The target was DNA-binding protein HU 1, from Chloroflexota.

Target sequence: MANTLTKTDLIAKVAKDVEIKKDDASAIVGAVLDAIVEALKAGEKVTLTGFGTFEVRKTAARVGTNPRTKEKIQIPAGKRVSFSVGTQLREAVSGKGK

Starting minibinder: SMSLAQYQILPQLLALAVKYEKDKRILKAMIKFLKKVIKILKKKGDGTEDLIKMYKKILKKAKKKLKAQ

Modelled complex:
């Protein structure tokens, strides 16, 4: 639970489970990740039914405060990538129905 | 080993990957991967027929894209 599963660990698991070379699994994992990036750059949402949705959300311009000087800072509008967890993924992690 | 639920999410990811992939070497790797997944699902049997259809559809698209280059 405290351990981090790395990209390399994921690639090894895919290669083992599908019985393919690690080089081929690496190409597949990389291609999937790159495709998500390309779709988001093109302004598309990536909806994986049951799993979740990646999307780019716009953030509004706002005024912040410098915590050291207490001076107001203008924070311009921007973009951020978000992931919204789908129902099946949420239920799989939390157990039955909760 | 992978569960059937994991095999159901994977087609969506692979369809997206085929859509954007331009490298012939990577497309060939995808085709090998898809054929292997289909073989595994055929061995599992019960409840995999719709899933196999999804993977075959993606495999056809990947082959068509490779030939179009």
């Amino acid at each position: 639970m405290a351990n981090t599963l790395t990209k390399t660990d994921l690639i090894a698991k895919v290669a083992k489970d599908v019985e393919i070379k690690k080089d081929d699994a690496s190409a597949i994992v990389g291609a999937v990740l790159d495709a998500i990036v390309e779709a988001l750059k093109a302004g598309e949402k990536v909806t994986l039914t049951g799993f979740g949705t990646f999307e780019v959300r716009k953030t509004a311009a706002r005024v912040g405060t410098n915590p050291r000087t207490k001076e107001k800072i203008q924070i311009p509008a921007g973009k951020r990538v978000s992931f919204s967890v789908g129902t099946q993924l949420r239920e799989a992690v939390s157990g039955k129905g909760k | 080993s992978m569960s059937l639920a994991q095999y159901q999410i994977l087609p969506q990811l692979l369809a997206l990957a085929v859509k954007y992939e331009k490298d012939k070497r990577i497309l060939k790797a995808m085709i090998k991967f898809l054929k292997k997944v289909i073989k595994i699902l055929k061995k599992k049997g019960d409840g995999t027929e719709d899933l196999i259809k999804m993977y075959k559809k993606i495999l056809k698209k990947a082959k068509k894209k490779l030939k179009a280059q």

All structures and binding effects described here were predicted by computation, and none was measured.

## Step 1

Changing the binder's Leu13 to Phe, Lys19 to Tyr, Ala29 to Leu and Ile40 to Lys weakened predicted binding relative to the starting design, which remained the running best. Leu13, on the first helix, had rested against the target's Val32 and Leu48, and Phe also reached Ile36 and Phe51. Lys40 gained a salt bridge to target Glu19, but binder Lys36 lost its own, and Tyr19 gave up the bridge to target Glu44. The extra hydrophobic contact may not have repaid these losses.

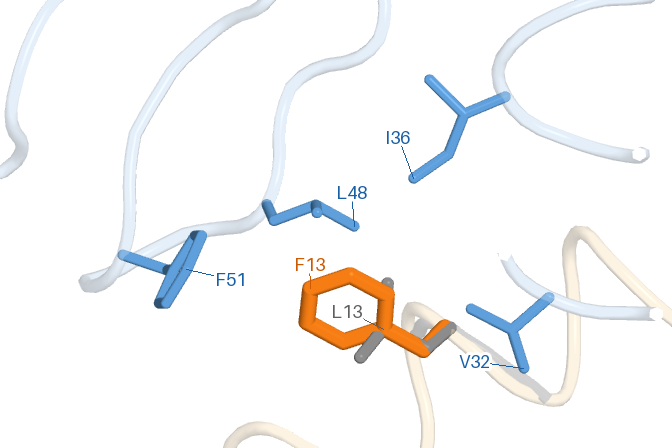
Leu13 to Phe beside target Val32, Ile36, Leu48 and Phe51, with the old side chain gray, the new one orange and the target's residues blue. The close-ups each come from a single predicted structure, whose polar contacts are dashed; the text follows the consensus of the predictions, so the two can differ.

## Step 2

With Ser1 to Arg, Ile9 to Thr, Ala17 to Leu and Tyr20 to Leu, the binder scored far below the running best in silico. Tyr20 had covered the target's Ala35, Glu38 and Ala39 and hydrogen-bonded to Glu44, whereas Leu made no lasting contact. Leu17 kept target Ala31 but lost Val32, and binder Leu16 slipped off target Ile36 and Val46. The larger residue at 17 may have propped the first helix away.

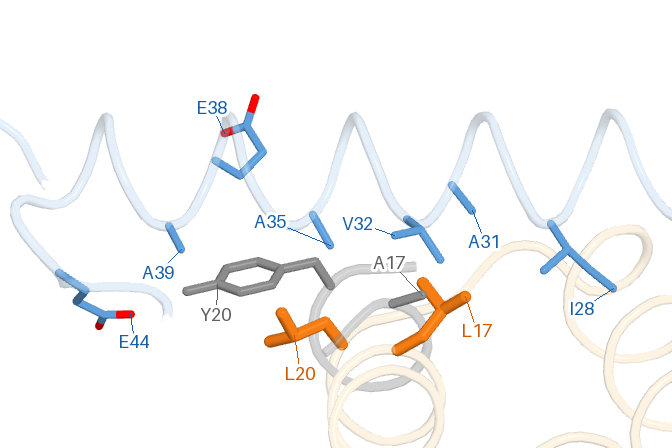
Ala17 to Leu and Tyr20 to Leu near target Ala31, Val32, Ala35, Glu38, Ala39 and Glu44.

## Step 3

Leu13 to Glu, Leu16 to Ile, Ala29 to Leu and Met30 to Arg made the binder much less likely to bind, by the model. No reliable placement on the target emerged. Leu13 had faced the target's Val32 and Leu48, and Met30 its Ile28, so both changes brought charge to hydrophobic surface. The cost of stripping water from those charges was a plausible cause.

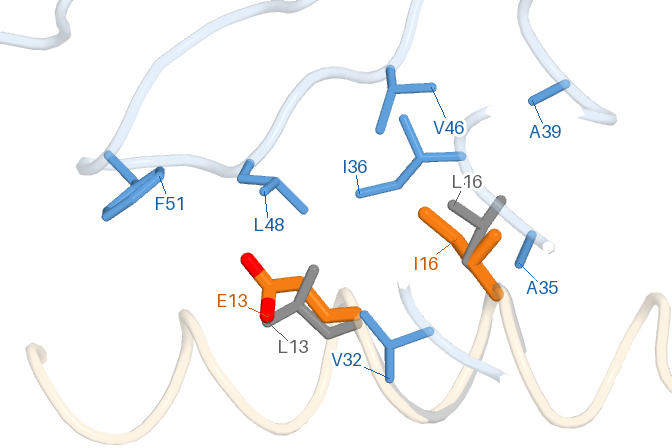
Leu16 to Ile and Leu13 to Glu, laid onto the earlier pose, with target Val32, Ile36, Val46 and Leu48.

## Step 4

Leu13 to Lys together with Leu16 to Phe was predicted to destabilize the complex severely. The binding arrangement was again uncertain. A positive charge at 13 seemed no better suited than a negative one, and a rigid ring may have crowded the space Leu16 had filled among the target's Ala35, Ile36, Ala39 and Val46.

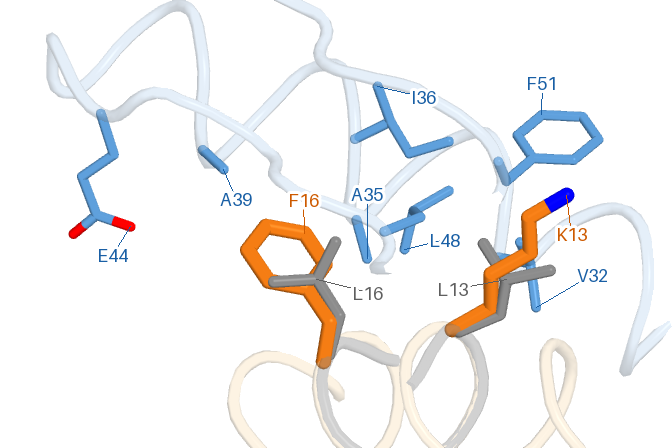
Leu16 to Phe and Leu13 to Lys, laid onto the earlier pose, with target Val32, Ala35, Ile36, Ala39 and Leu48.

## Step 5

A variant with Leu14 to Gly and Glu21 to Asp underperformed the running best by a wide margin in silico. Leu14 had only grazed the target's Ile28 and Val32, and Glu21, in the loop after the first helix, only its Ala31. Losing such faint contacts hardly explained the result. Glycine's flexibility may have loosened the helix itself.

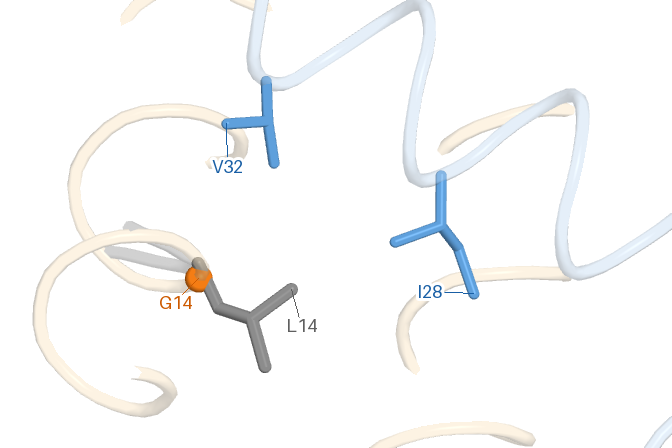
Leu14 to Gly beside target Ile28 and Val32.

## Step 6

After Ser1 to Arg and Glu21 to Tyr, predicted binding was much weaker. Tyr21 spread over the target's Ala31, Asp34 and Ala35 and hydrogen-bonded to Asp34, while Arg1 only brushed Asp17. Elsewhere, binder Met2 left target Asp17 and binder Lys36 lost its salt bridge to target Glu19. These exchanges did not clearly account for so large a drop.

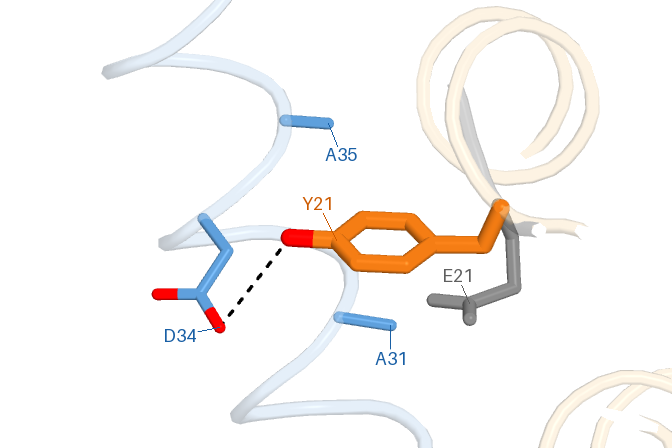
Glu21 to Tyr with target Ala31, Asp34 and Ala35.

## Step 7

Tyr20 to Phe and Phe33 to Tyr scored below the running best in silico. Both rings kept their nonpolar contacts, but Phe20 had no hydroxyl to bond with the target's Glu44. On the second helix, Tyr33 brought a hydroxyl to the hydrophobic patch of target Val18, Ile20 and Ile28, and the bridge from binder Lys36 to target Glu19 disappeared. Either the missing hydroxyl or the added one could have been responsible.

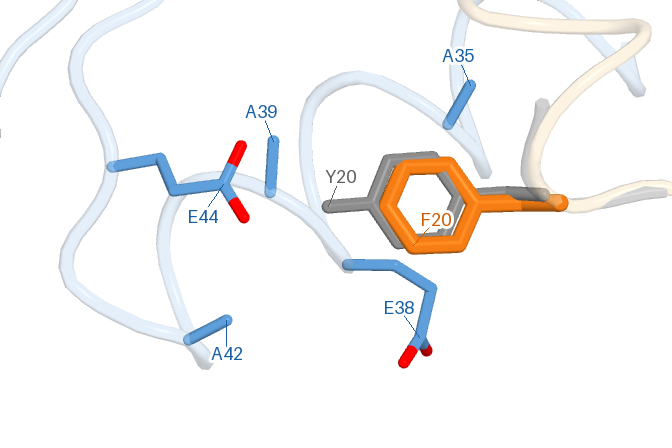
Tyr20 to Phe with target Ala35, Glu38, Ala39 and Glu44.

## Step 8

Changing Leu16 to Met and Ala17 to Leu was predicted to destabilize the complex. Leu17 kept alanine's contacts with the target's Ala31 and Val32, but Met16 merely skimmed Ala35 and lost Ile36, Ala39 and Val46. Binder Lys19 also parted from target Glu44. Position 16 had lost contacts beside Leu17 in step 2 as well, so bulk at 17 may have mattered as much as the methionine.

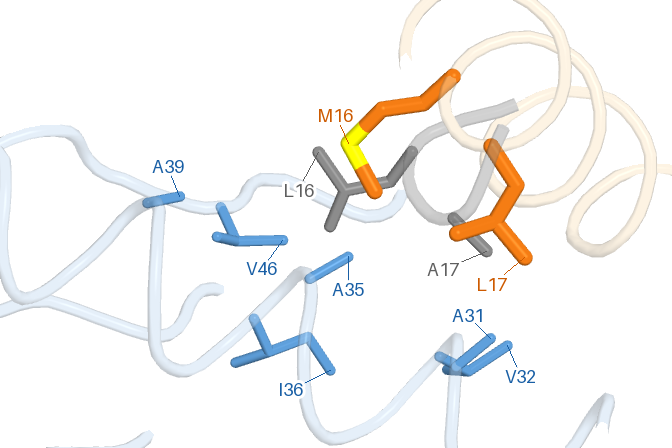
Leu16 to Met and Ala17 to Leu with target Ala31, Val32, Ala35, Ile36, Ala39 and Val46.

## Step 9

With Phe33 to Met and Ile40 to Leu, predicted binding was stronger, and this variant became the running best. Met33 retained the target's Val18, Ile20 and Ile28, Leu40 stayed on Val18, and binder Ala29 newly reached target Ile28. A flexible, still hydrophobic side chain at 33 may have let the second helix settle closer, although Leu40 could equally have contributed.

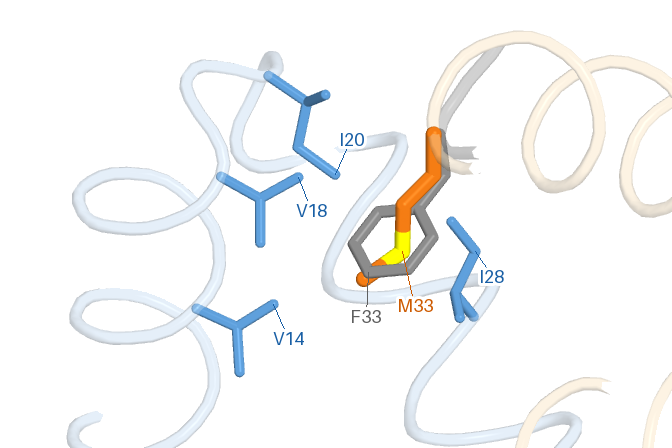
Phe33 to Met among target Val14, Val18, Ile20 and Ile28.

## Step 10

Ile9 to Thr, Tyr20 to Lys, Lys32 to Arg and Lys36 to Arg together outperformed the running best in silico, and all were carried forward. Lys20 lay along the target's Ala35, Glu38 and Ala39 as tyrosine had, and took over the salt bridge to Glu44 from binder Lys19. Arg32 and Arg36 maintained the bridges to target Asp24 and Glu19, and Thr9 still met target Phe51. Long basic side chains appeared to suit these acidic edges. Thr9 had also been in step 2, so it was probably not that step's main problem.

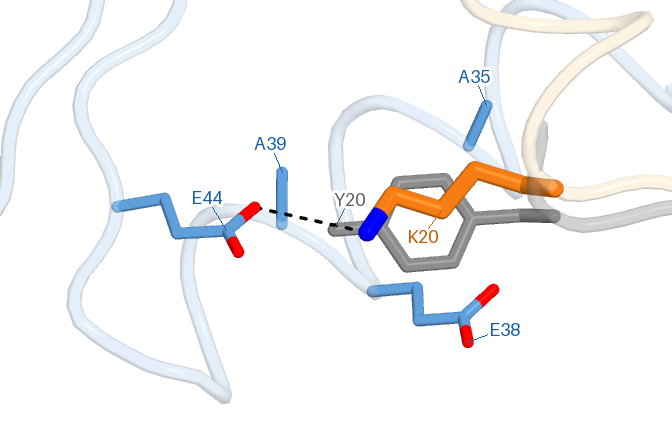
Tyr20 to Lys with target Ala35, Glu38, Ala39 and Glu44.

## Step 11

The combination of Leu4 to Tyr, Leu13 to Ile, Glu21 to Leu and Arg36 to Gln scored far below the running best in silico. Tyr4 abandoned leucine's contacts with the target's Lys13, Val14 and Asp17. Gln36 hydrogen-bonded to the backbone of target Val18 but could not form the salt bridge to Glu19. Ile13 kept its partners and Leu21 leaned on target Ala31, so the losses at 4 and 36 were the most visible explanations.

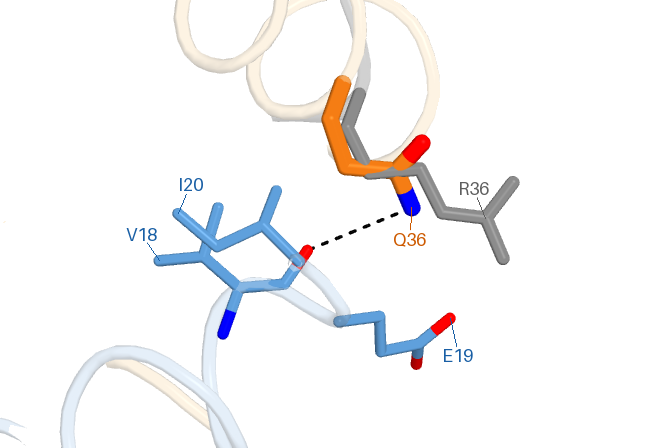
Arg36 to Gln beside target Val18, Glu19 and Ile20.

## Step 12

Pro11 to Ala with Gln12 to Glu was predicted to stabilize the complex, giving a new running best. Glu12 preserved glutamine's contacts with the target's Leu48 and Thr49, including the hydrogen bond to the Thr49 backbone, and added a bond to that residue's side chain. Position 11 had no stable contact in either form, but replacing proline may have steadied the first helix. The two effects could not be separated.

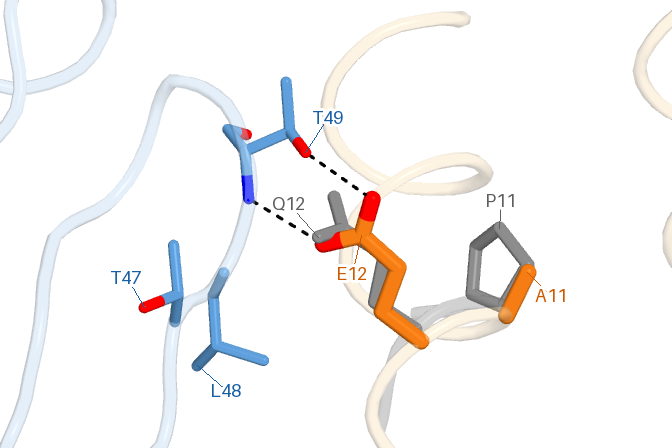
Gln12 to Glu and Pro11 to Ala near target Thr47, Leu48 and Thr49.

## Step 13

Ala17 to Pro and Arg32 to Tyr left the binder far less likely to bind, by the model, which could not place it with confidence. Proline lacks the backbone hydrogen a helix needs and probably distorted the spot where Ala17 had met the target's Val32. Tyr32 also lacked the charge that had paired with target Asp24.

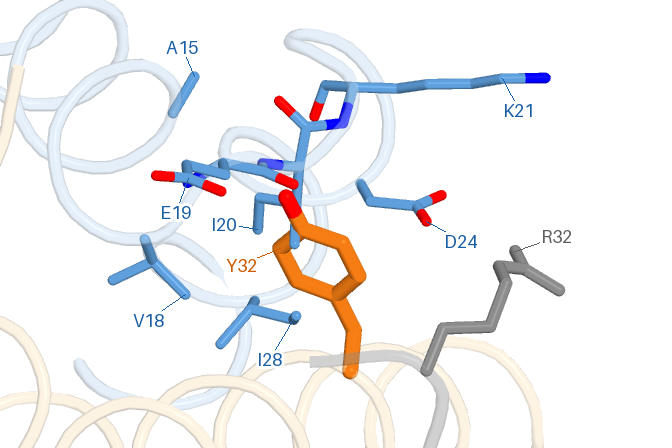
Arg32 to Tyr, laid onto the earlier pose, near target Ile20, Lys21, Asp24 and Ile28.

## Step 14

Reverting Lys20 to Tyr and Arg32 to Lys left predicted binding about level, and the running best was retained. Tyr20 hydrogen-bonded to the target's Glu44, binder Lys19 resumed its salt bridge there, and Lys32 still paired with target Asp24. Either arrangement seemed to satisfy these acids, hinting that the gain in step 10 owed more to Thr9 or Arg36.

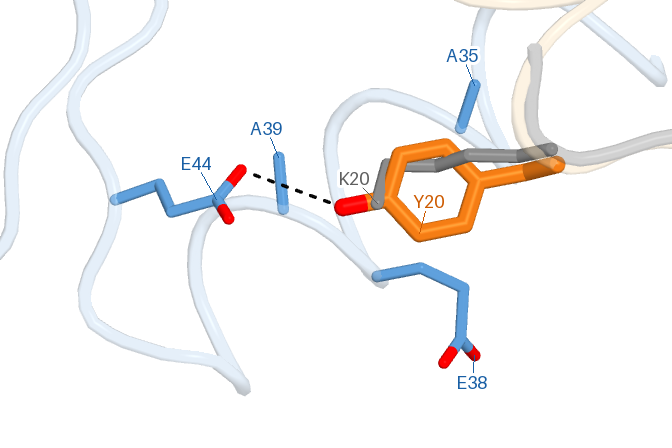
Lys20 to Tyr with target Ala35, Glu38, Ala39 and Glu44.

## Step 15

With Leu16 to Phe and Met33 to Arg, the design underperformed drastically in silico. Its position on the target was unresolved, as with Phe16 in step 4. Besides possible crowding at 16, arginine put a charge where Met33 had nestled among the target's nonpolar Val18, Ile20 and Ile28.

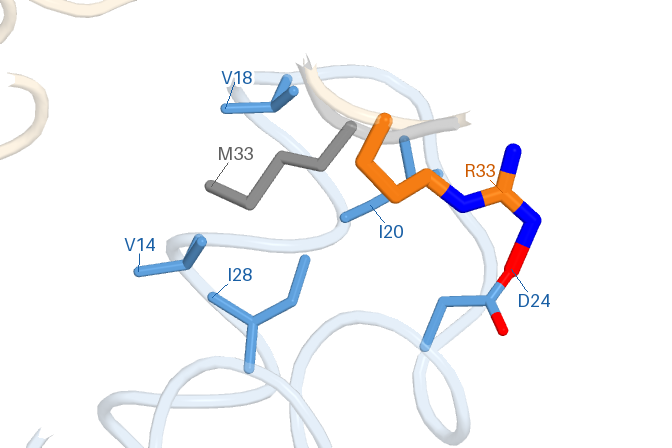
Met33 to Arg with target Val14, Val18, Ile20, Asp24 and Ile28.

## Step 16

Predicted binding fell sharply with Leu13 to Asn and Ala17 to Ser. No dependable arrangement of the complex was found. Both original residues had touched the target's Val32, and Leu13 also its Leu48. Even uncharged polar groups seemed ill suited to this surface, whose side chains offered them no hydrogen bonds.

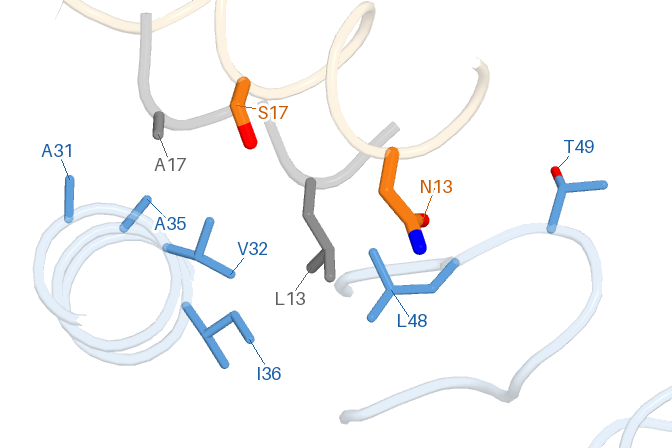
Leu13 to Asn and Ala17 to Ser with target Ala31, Val32, Ile36 and Leu48.

## Step 17

Arg32 to Lys, Met33 to Phe, Leu40 to Ile and Met54 to Leu made the design less likely to bind, by the model. Phe33 additionally reached the target's Val14, but binder Met2, Glu12 and Val37 lost their contacts with target Asp17, Leu48 and Val18, respectively. Lys32 kept its salt bridge, and position 54, on the third helix, remained out of contact. The result supported the pair from step 9 without isolating either member.

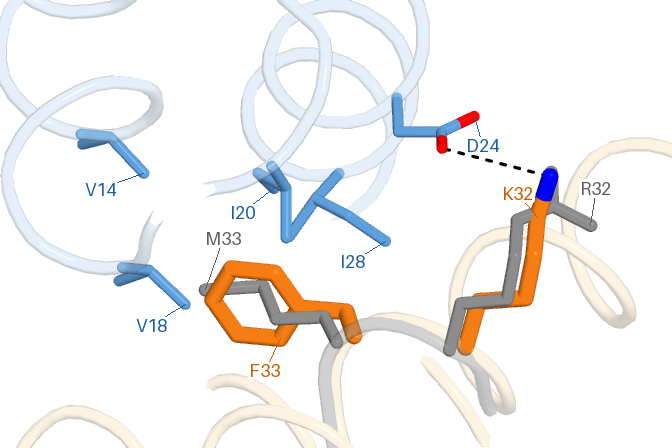
Met33 to Phe and Arg32 to Lys with target Val14, Val18, Ile20, Asp24 and Ile28.

## Step 18

Ala5 to Val with Met33 to Gln was predicted to destabilize the complex greatly. Val5 made firmer contact with the target's Gln88, and Gln33 touched the same Val18, Ile20 and Ile28 as methionine, so no lost contact explained the drop. Glutamine is similar in size but polar, and burying its amide was the likelier cost.

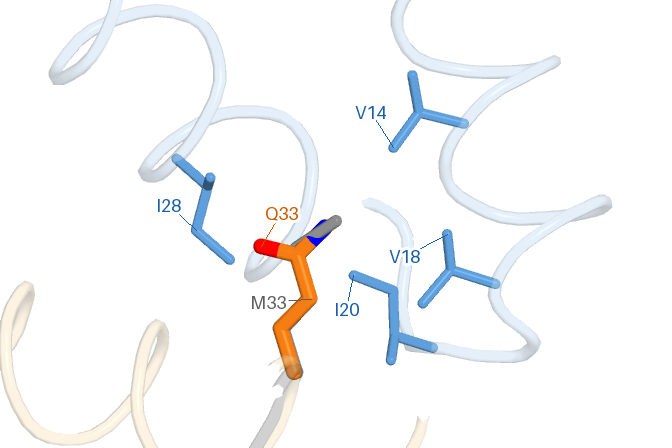
Met33 to Gln among target Val14, Val18, Ile20 and Ile28.

## Final design

The overall best came from step 12 and scored far above the starting design in silico, with a confidently predicted interface. It carried Ile9 to Thr, Pro11 to Ala, Gln12 to Glu, Tyr20 to Lys, Lys32 to Arg, Phe33 to Met, Lys36 to Arg and Ile40 to Leu.

Final sequence: SMSLAQYQTLAELLALAVKKEKDKRILKAMIRMLKRVIKLLKKKGDGTEDLIKMYKKILKKAKKKLKAQ

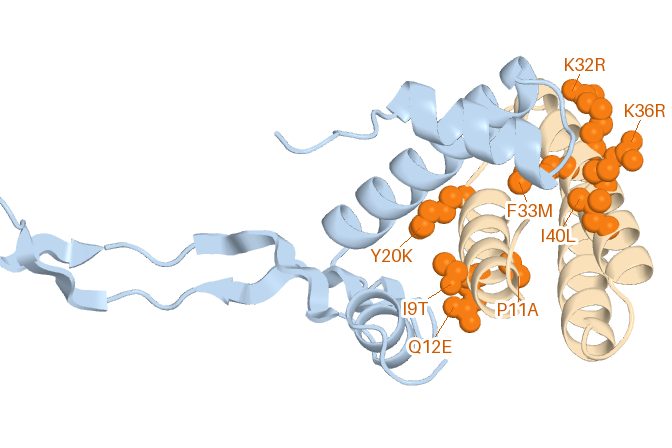
The whole final complex, with the target pale blue, the binder pale orange and side chains that differ from the start as orange spheres.

## What the target wanted

The predictions favored hydrophobic side chains of moderate size at the center of the interface. On the binder's first helix, these were Leu13 and Leu16, against the target's Val32, Ala35, Ile36, Val46 and Leu48, with a small Ala17 beside them. On the second, Met30, Met33, Val37 and Leu40 covered the patch formed by target Val18, Ile20 and Ile28.

Around the edges, the model favored polar partners: binder Glu12 for target Thr49, Lys or Tyr at 20 for target Glu44, Arg or Lys at 32 for target Asp24, and a basic residue at 36 for target Glu19.

Although changes were always tested in combination, the predictions argued against charged or polar groups at binder positions 13 and 33, replacing Leu16, bulk at 17, and glycine or proline within the first helix. Every variant that replaced binder Glu21 also fared poorly, for unclear reasons. Larger side chains that merely added contacts were not favored.